# Mutations in a minibinder against bacterial ribosomal protein uL22

A phenylalanine on a helix was the only aromatic residue at this site on uL22, a protein of the large subunit of the bacterial ribosome. A helical minibinder of 94 residues was modelled against it. Every structure and binding effect described here was computed, and none was measured.

Target sequence: MSEAVARAKFIRGSSRKYGQILSLIRGKKIDDALNILTFLNKPTKEPVLKTLKAAIANVESKLGKIRFDRESFFIVDARADTGPIMKRMRAAPRGRGVIIRKRFAHLTLKISDEKRNA

Starting binder: DDSEKIKEFIKLLRLFISLLVTFINDTLDPDLRWEVMEGMFKRMEKIASDKYKEDIKKIKEKAKEAKKKDFPKEVAKQLKADVKKLYKKVKKDQ

The predicted pose of the binder on its target:
């Protein structure tokens, strides 16, 4: 059994929106998940795509190219957790500060060659 | 190469079946489901040989009807059966 985890902490956006994308890829083969992400035009897919590529690279580094069989790997865990909301003061054209709220999330992707329930 | 396109098409049909299982089992925003479906159809239309294009067209029209009703579970199951039928046809032709 081989597995790897990748995480992306403090990504900009809502954990709910990321969770919708993660539901599409949960339980899929890694190449199928990559394909699904190419169908999406939403900017929120990009941190998911980057994190999935990192998980794949982690497995490949662990096993080496000869042992690494892409067709054997599935997404076995895909989570988006709520991160902090950061308040920032932004200068307005007339010198007054405006408070903006930046919502963050944390992604976790785990891939394994032992399939879990899809 | 037509052989590589056929292999890619078979993989894409298998993925479509898997996505329809996801649509049956999970609640997703309707716009997200349709965005994925649109991407799937565009890809299939691009790589499919001419003999399957009418089959794809029929499935796409049924998917458009399903979208109007927010993909009821029974219609999603019927779409899955239709895609499985096309998948088996393509594999038999190989």
């Amino acid at each position: 059994m081989s597995e790897a985890v990748a995480r992306a902490k403090f990504i900009r956006g809502s954990s709910r929106k990321y969770g919708q994308i993660l539901s599409l890829i949960r339980g899929k083969k890694i190449d199928d998940a990559l394909n699904i992400l190419t169908f999406l035009n939403k900017p929120t897919k990009e941190p998911v795509l980057k994190t999935l590529k990192a998980a794949i690279a982690n497995v490949e580094s662990k096993l080496g190219k000869i042992r690494f069989d892409r067709e054997s790997f599935f997404i076995v865990d895909a989570r988006a957790d709520t991160g902090p909301i950061m308040k920032r003061m932004r200068a307005a054209p007339r010198g007054r500060g405006v408070i903006i709220r930046k919502r963050f999330a944390h992604l976790t992707l785990k891939i394994s060659d032992e399939k879990r329930n899809a | 190469d037509d052989s590589e396109k056929i292999k890619e098409f078979i993989k894409l049909l298998r993925l479509f079946i898997s996505l329809l299982v996801t649509f049956i089992n999970d609640t997703l925003d309707p716009d997200l489901r349709w965005e994925v479906m649109e991407g799937m159809f565009k890809r299939m239309e691009k790589i499919a040989s001419d003999k399957y294009k009418e089959d794809i067209k029929k499935i796409k029209e049924k998917a458009k009807e399903a979208k109007k009703k927010d993909f009821p579970k029974e219609v999603a199951k019927q779409l899955k059966a239709d895609v499985k039928k096309l998948y088996k046809k393509v594999k038999k032709d190989q």

In the starting model, the binder's first helix lay along target K28, D32 and I36, with a salt bridge from binder K11 to target E71. The following loop reached target R16, Q20 and L24, and the second helix covered target L24 and the stretch from F39 to K42. A script chose the binder mutations. Each design was built on and compared with the current lead, initially the starting binder.

Design 1. With L15F, S18D and R43F, the binder ended up with far worse predicted binding. In the first helix, binder L15 had rested on target K28, D32 and I36, and binder S18 on K28. Binder R43, in the second helix, had grazed target F39. The mutant had no reliable pose, so its contacts could not be read and no single mutation could be blamed.

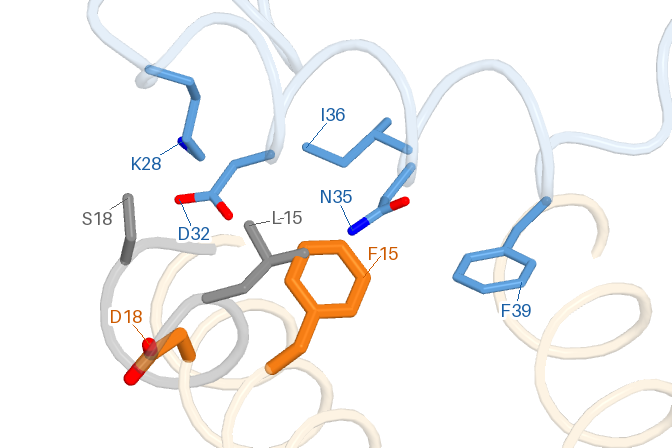
L15F and S18D near target K28, D32, N35, I36 and F39, with old side chains in gray, new ones in orange and target residues in blue. The close-ups each come from a single predicted structure, whose polar contacts are dashed; a bond that most other predictions lack is treated as absent in the text.

Design 2. After L15D, the binder was predicted to hold the target far more loosely than the current lead did. The aspartate gave up leucine's contacts for packing and a backbone hydrogen bond with target N35. The pose shifted, and binder T22 lost its hydrogen bond to target K28. A carboxylate was probably a poor match for a spot bordered by acidic D32 and nonpolar I36.

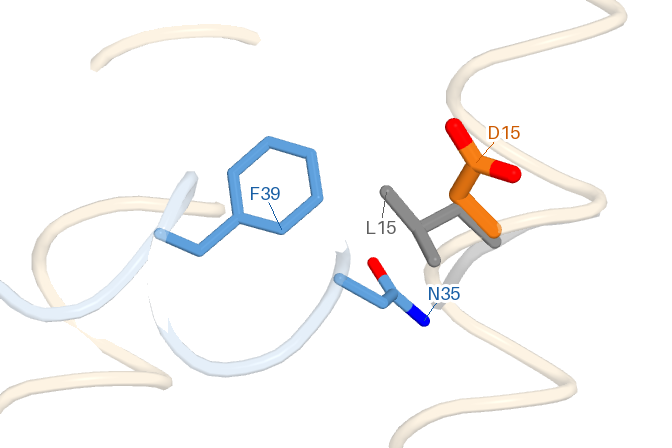
L15D near target N35 and F39, with the old binder laid onto the new pose.

Design 3. When E35M was introduced, the computed verdict was essentially no change. Binder E35, in the second helix, had packed on target L40 and K42, formed a salt bridge with K42 and hydrogen-bonded to the N41 backbone. Methionine kept only packing, against L40, N41 and K42. A flexible, unbranched side chain apparently could stand in for the charged one.

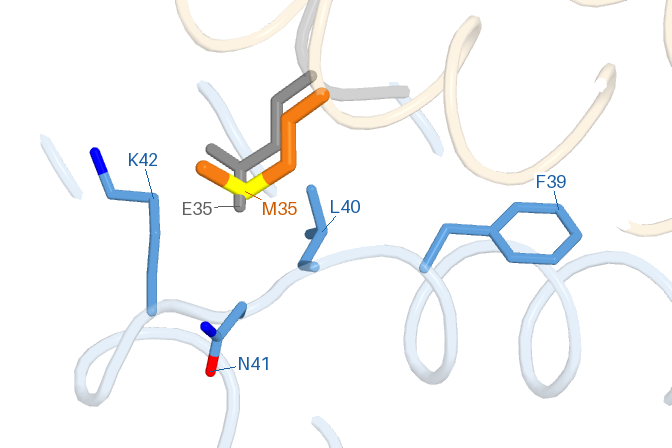
E35M beside target F39, L40, N41 and K42.

Design 4. Together, T27S, D29V and E35R were a large predicted loss for binding. In the binder's loop, position 27 lost a marginal contact with target Q20, while V29 merely packed on Q20, without aspartate's backbone hydrogen bond to it or salt bridge to target R16. Binder R35 put a positive charge beside target K42. Either electrostatic change could have contributed.

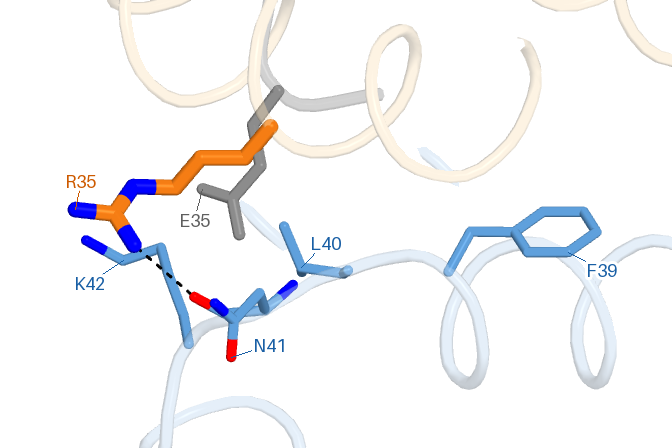
E35R beside target F39, L40, N41 and K42.

Design 5. Introducing R14E, L15V and S18T lowered predicted binding. Of these first-helix positions, 14 had no stable target contact before or after, and T18 lay against target K28 as serine had. Binder V15 kept target I36 but no longer reached K28 or D32. Valine and threonine branch close to the backbone and suit helices poorly, which may have mattered, but the mutations were not separated.

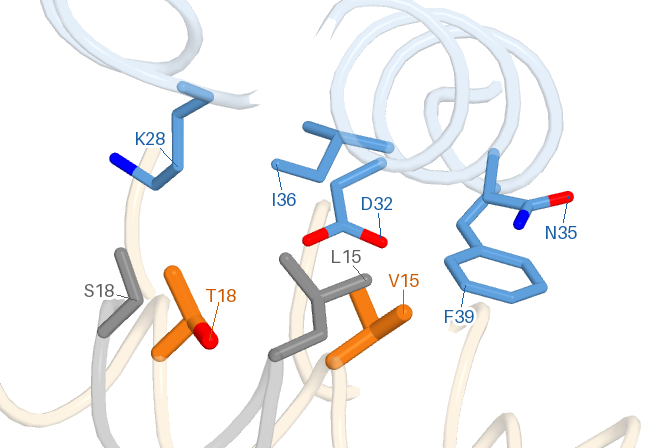
L15V and S18T near target K28, D32, N35, I36 and F39.

Design 6. As for L15F alone, modelled binding ended up far worse. The ring kept target D32 and I36, left K28 and reached N35 and F39, while binder L28 and D29 lost their contacts with target Q20. The added bulk probably kept the binder from seating as before, however much surface the ring itself touched.

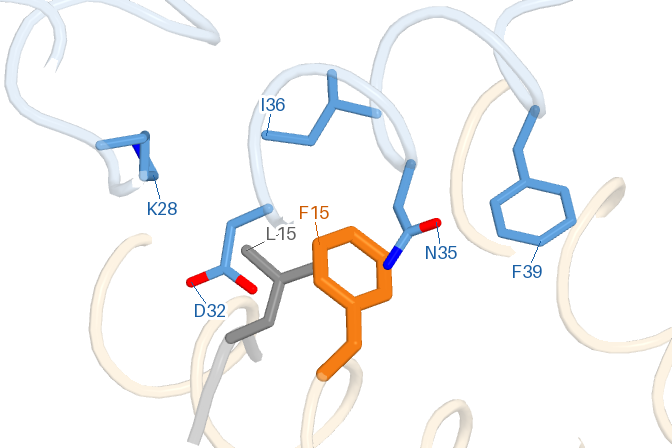
L15F among target K28, D32, N35, I36 and F39.

Design 7. After F9L, K11S and A76L, the binder was predicted to hold the target more tightly, and this design became the current lead. Binder positions 9 and 76, in the first and fourth helices, had no lasting target contact in either form. Binder S11 gave up lysine's salt bridge to target E71 and only brushed D32, while binder R43 gained a hydrogen bond to target T38. The contacts did not clearly explain the gain, and no one mutation could be credited.

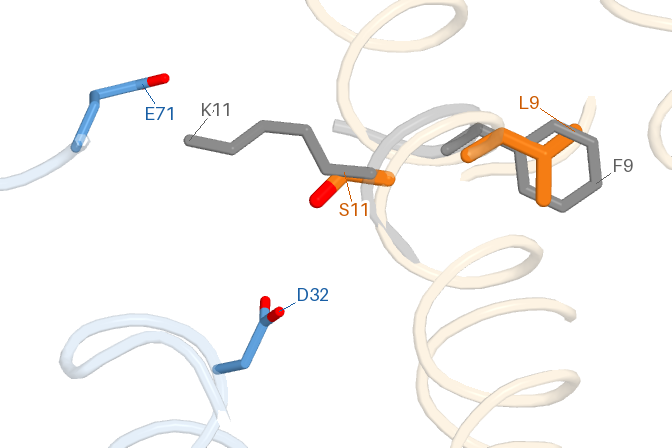
K11S and F9L, with target D32 and E71.

Design 8. When L15R, L19W and E35T were introduced, the computed verdict was severe impairment. No dependable pose emerged. Binder L15 and L19 had both packed on target I36, and larger residues may have crowded that surface. Threonine also removed the charge with which binder E35 had paired with target K42.

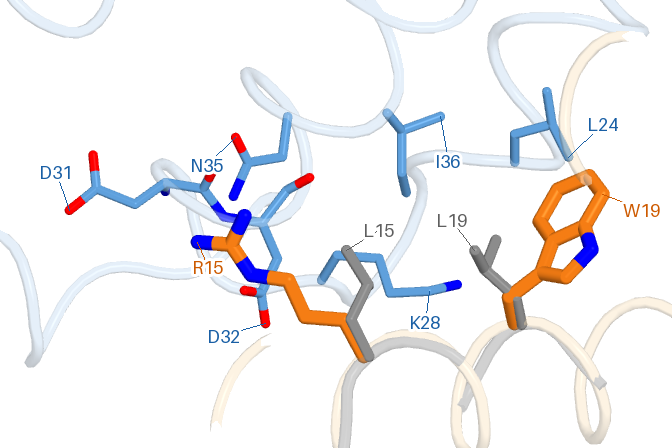
L15R and L19W near target L24, K28, D32 and I36, with the variant laid onto the earlier design's pose.

Design 9. The combination of S18E, L19I and L32E was a large loss for modelled binding. Binder I19 still met target I36, but E18 lost serine's packing on target K28 and sat near the like charge of D32. In the second helix, binder L32 had covered target Q20, L24, L40 and K42, whereas glutamate offered only a salt bridge to K42. Repulsion and lost nonpolar packing were both plausible causes.

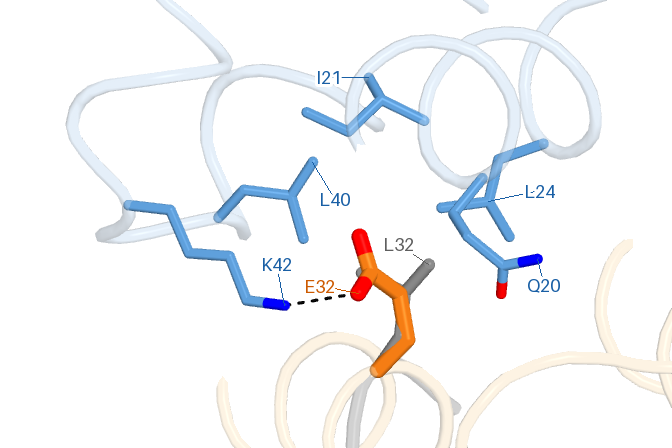
L32E near target Q20, I21, L24, L40 and K42.

Design 10. Introducing G39N left predicted binding about where it was, and the mutation was not kept. In the binder's second helix, glycine had hardly reached target F39. Asparagine packed against that residue and hydrogen-bonded to its backbone, but binder R43 lost its contacts with target T38 and F39. The gains and losses may have cancelled.

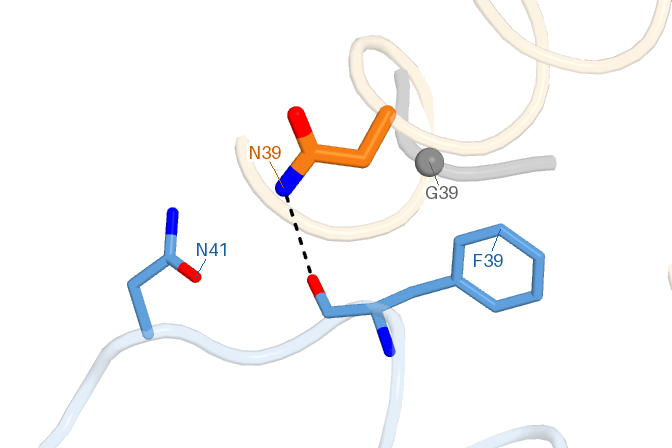
G39N beside target F39 and N41.

Design 11. With E35Y, the binder ended up with far worse computed binding. Tyrosine packed on target K42 alone, losing the salt bridge, the N41 backbone hydrogen bond and the contact with L40. Since methionine had been tolerated here, lost charge was unlikely to be the whole reason. The rigid ring probably fitted this target loop poorly.

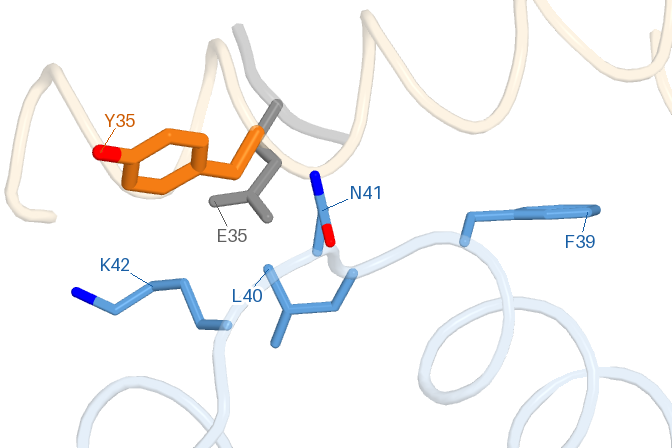
E35Y beside target F39, L40, N41 and K42.

Design 12. After L15A, the binder was predicted to grip the target more tightly, and this design became the current lead. Alanine kept only target D32 of leucine's partners. However, binder S11 gained a hydrogen bond to target N35, and binder L12 packed on N35 and F39. The small side chain probably let the first helix settle against the target, outweighing lost hydrogen bonds from binder D29 to target Q20 and from binder E35 to target N41.

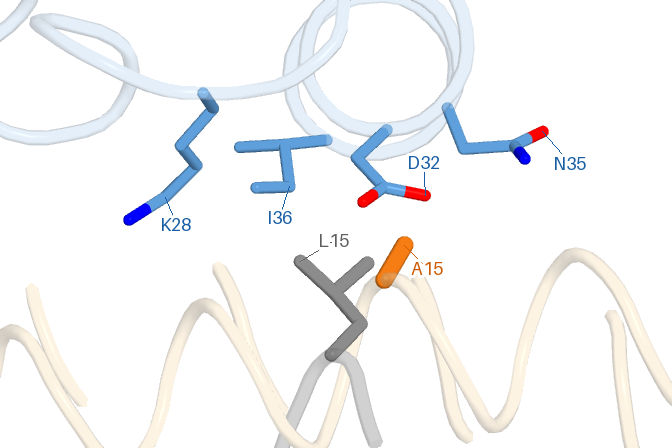
L15A near target K28, D32, N35 and I36.

Design 13. When T27P was introduced, the predicted verdict was little or no change, and the current lead stayed. Neither residue made a persistent target contact, although binder F23 gained packing on target L24. The binder's loop appeared to accept proline's restricted backbone without benefiting from it.

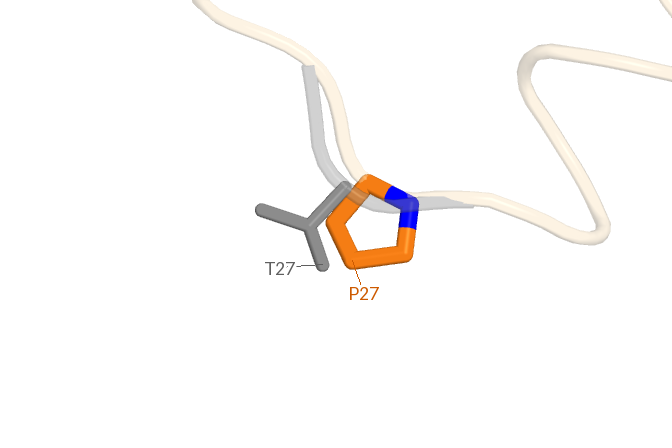
T27P, with no target residue close enough to be drawn.

Design 14. E8S was a loss for computed binding. Binder E8, early in the first helix, had only skimmed target F39, and serine made no stable contact. Elsewhere, binder S18 came off target K28 and binder V36 came off target L24. So faint an original contact hardly explained the result, though serine's lower helix propensity may have played a part.

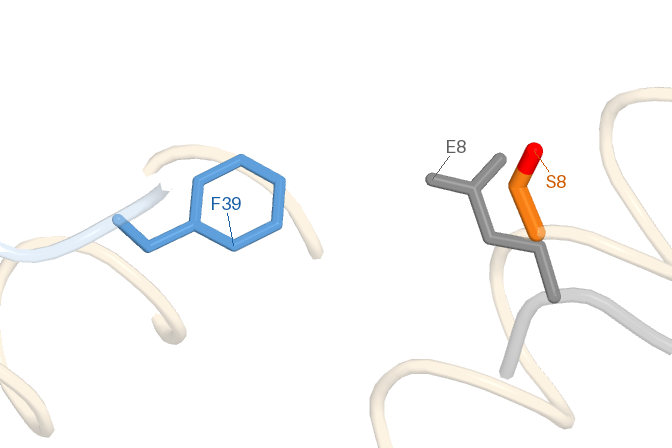
E8S near target F39.

Design 15. Introducing K7L, A15T and L32E lowered modelled binding. Binder position 7 stayed out of the interface. Binder T15 added hydrogen bonds to target D32 and N35 and packing on N35 and I36, while binder E32 traded leucine's packing on target Q20 and L24 for packing and a salt bridge with K42. The new polar bonds apparently did not make up for uncovering L24, enlarging position 15, or both.

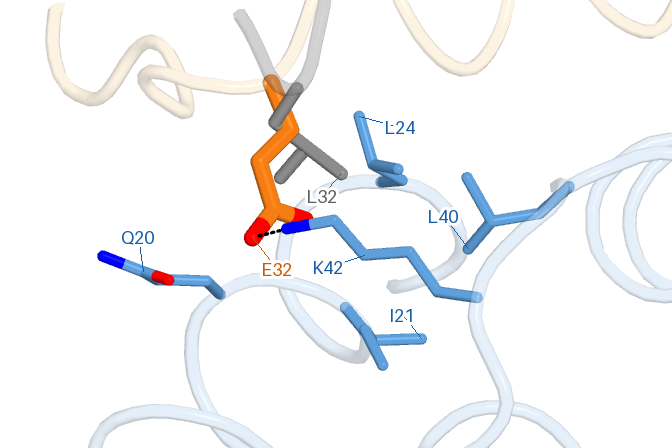
L32E near target Q20, I21, L24, L40 and K42.

Design 16. As for E8S, L12G and T27P together, predicted binding ended up far worse. Binder position 8 was marginal to target F39 before and after, and P27 stayed off the target. Binder G12 lost leucine's packing on target N35 and F39, retaining only a faint touch on the ring. Glycine also tends to destabilize helices, so L12G plausibly deepened the loss seen with E8S, though it was never tried alone.

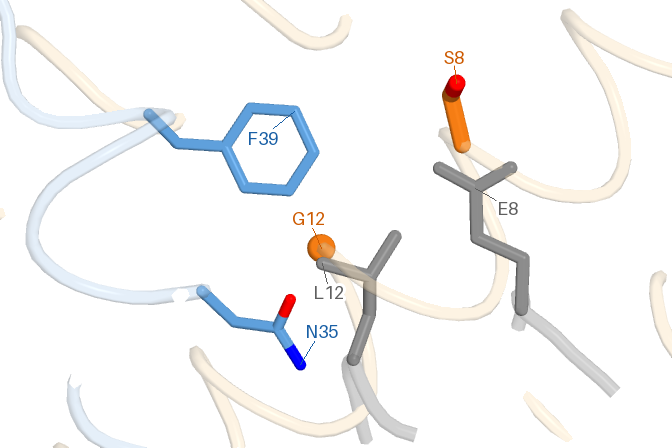
L12G and E8S near target N35 and F39.

Design 17. After F23L, D26F and T27P, the binder was predicted to hold on about as tightly as the current lead, which was retained. Binder position 23, late in the first helix, lost a slight contact with target L24. In the loop, position 26 remained clear of the target and P27 grazed target Q20. Binder D29 regained its backbone hydrogen bond to Q20. The mutated positions seemed peripheral to the interface.

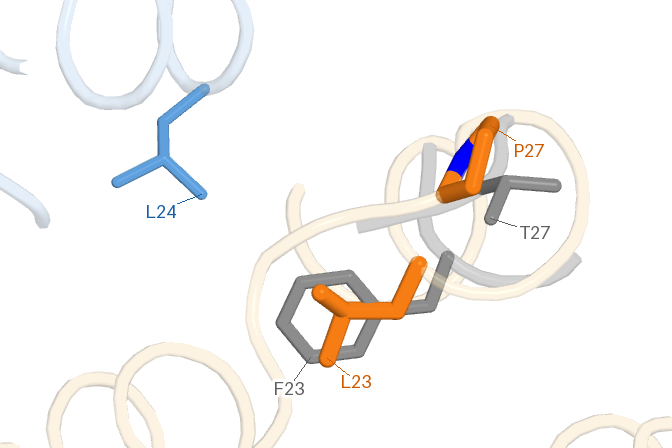
F23L and T27P near target L24.

Design 18. When V36L was introduced, the computed verdict was impairment. In the second helix, binder V36 had packed on target L24 and L40, and leucine added F39. However, binder L32 lost target Q20 and L24, and binder E35 lost its packing on target K42. The longer side chain probably displaced its neighbours from the surface.

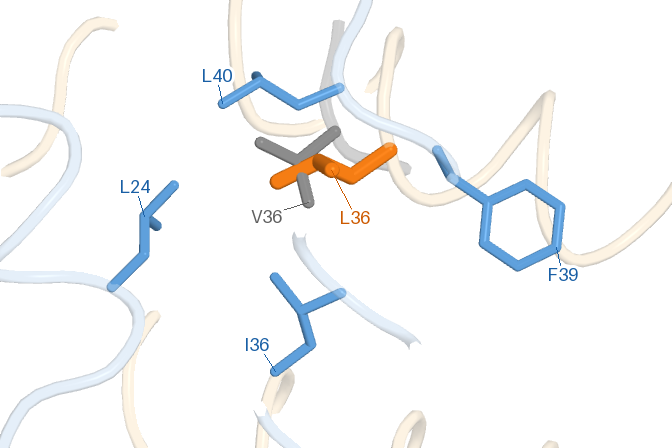
V36L among target L24, I36, F39 and L40.

The best overall was design 12, carrying F9L, K11S, L15A and A76L. Its modelled interface was confident, and its predicted binding was far better than that of the starting binder.

Final binder: DDSEKIKELISLLRAFISLLVTFINDTLDPDLRWEVMEGMFKRMEKIASDKYKEDIKKIKEKAKEAKKKDFPKEVLKQLKADVKKLYKKVKKDQ

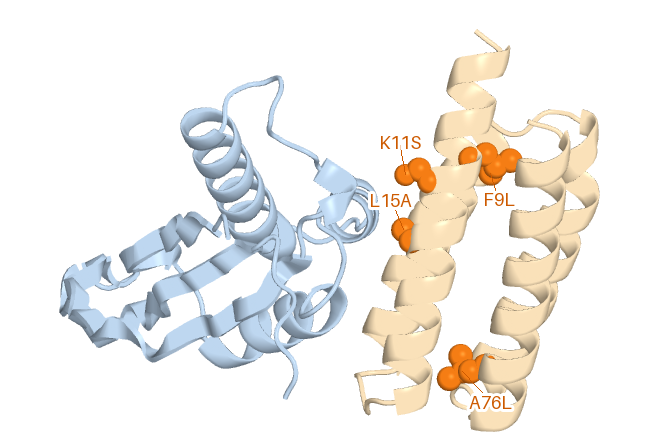
The whole final complex, with the target in pale blue, the binder in pale orange and the side chains that differ from the start as orange spheres.

The predictions favored two helices fitted closely over the target's nonpolar L24, I36, F39 and L40. On the binder's first helix, they favored alanine at 15, facing target D32, with L12 on target N35 and F39 and L19 on I36. Polar residues bordered this packing in the final model: binder S11 hydrogen-bonded to target N35, binder S18 and T22 to K28, and binder R14 formed salt bridges with D32 and E71 despite lying near K29. These bonds were not tested individually. Binder E8 was preferred to serine, despite its slight contact.

On the binder's second helix, the predictions favored leucine at 32 against target Q20 and L24, valine at 36 against L24 and L40, and a flexible glutamate or methionine at 35 beside K42. Binder M40 and R43 completed the cover of target I36 and F39.

The clearest things to avoid in the binder were phenylalanine or aspartate at 15, tyrosine at 35 and leucine at 36. Glycine at 12, acidic residues at 18 or 32 and arginine at 35 were also suspect, though seen only in combinations. Overall, the predictions favored side chains that let both helices seat together over those that added contacts of their own.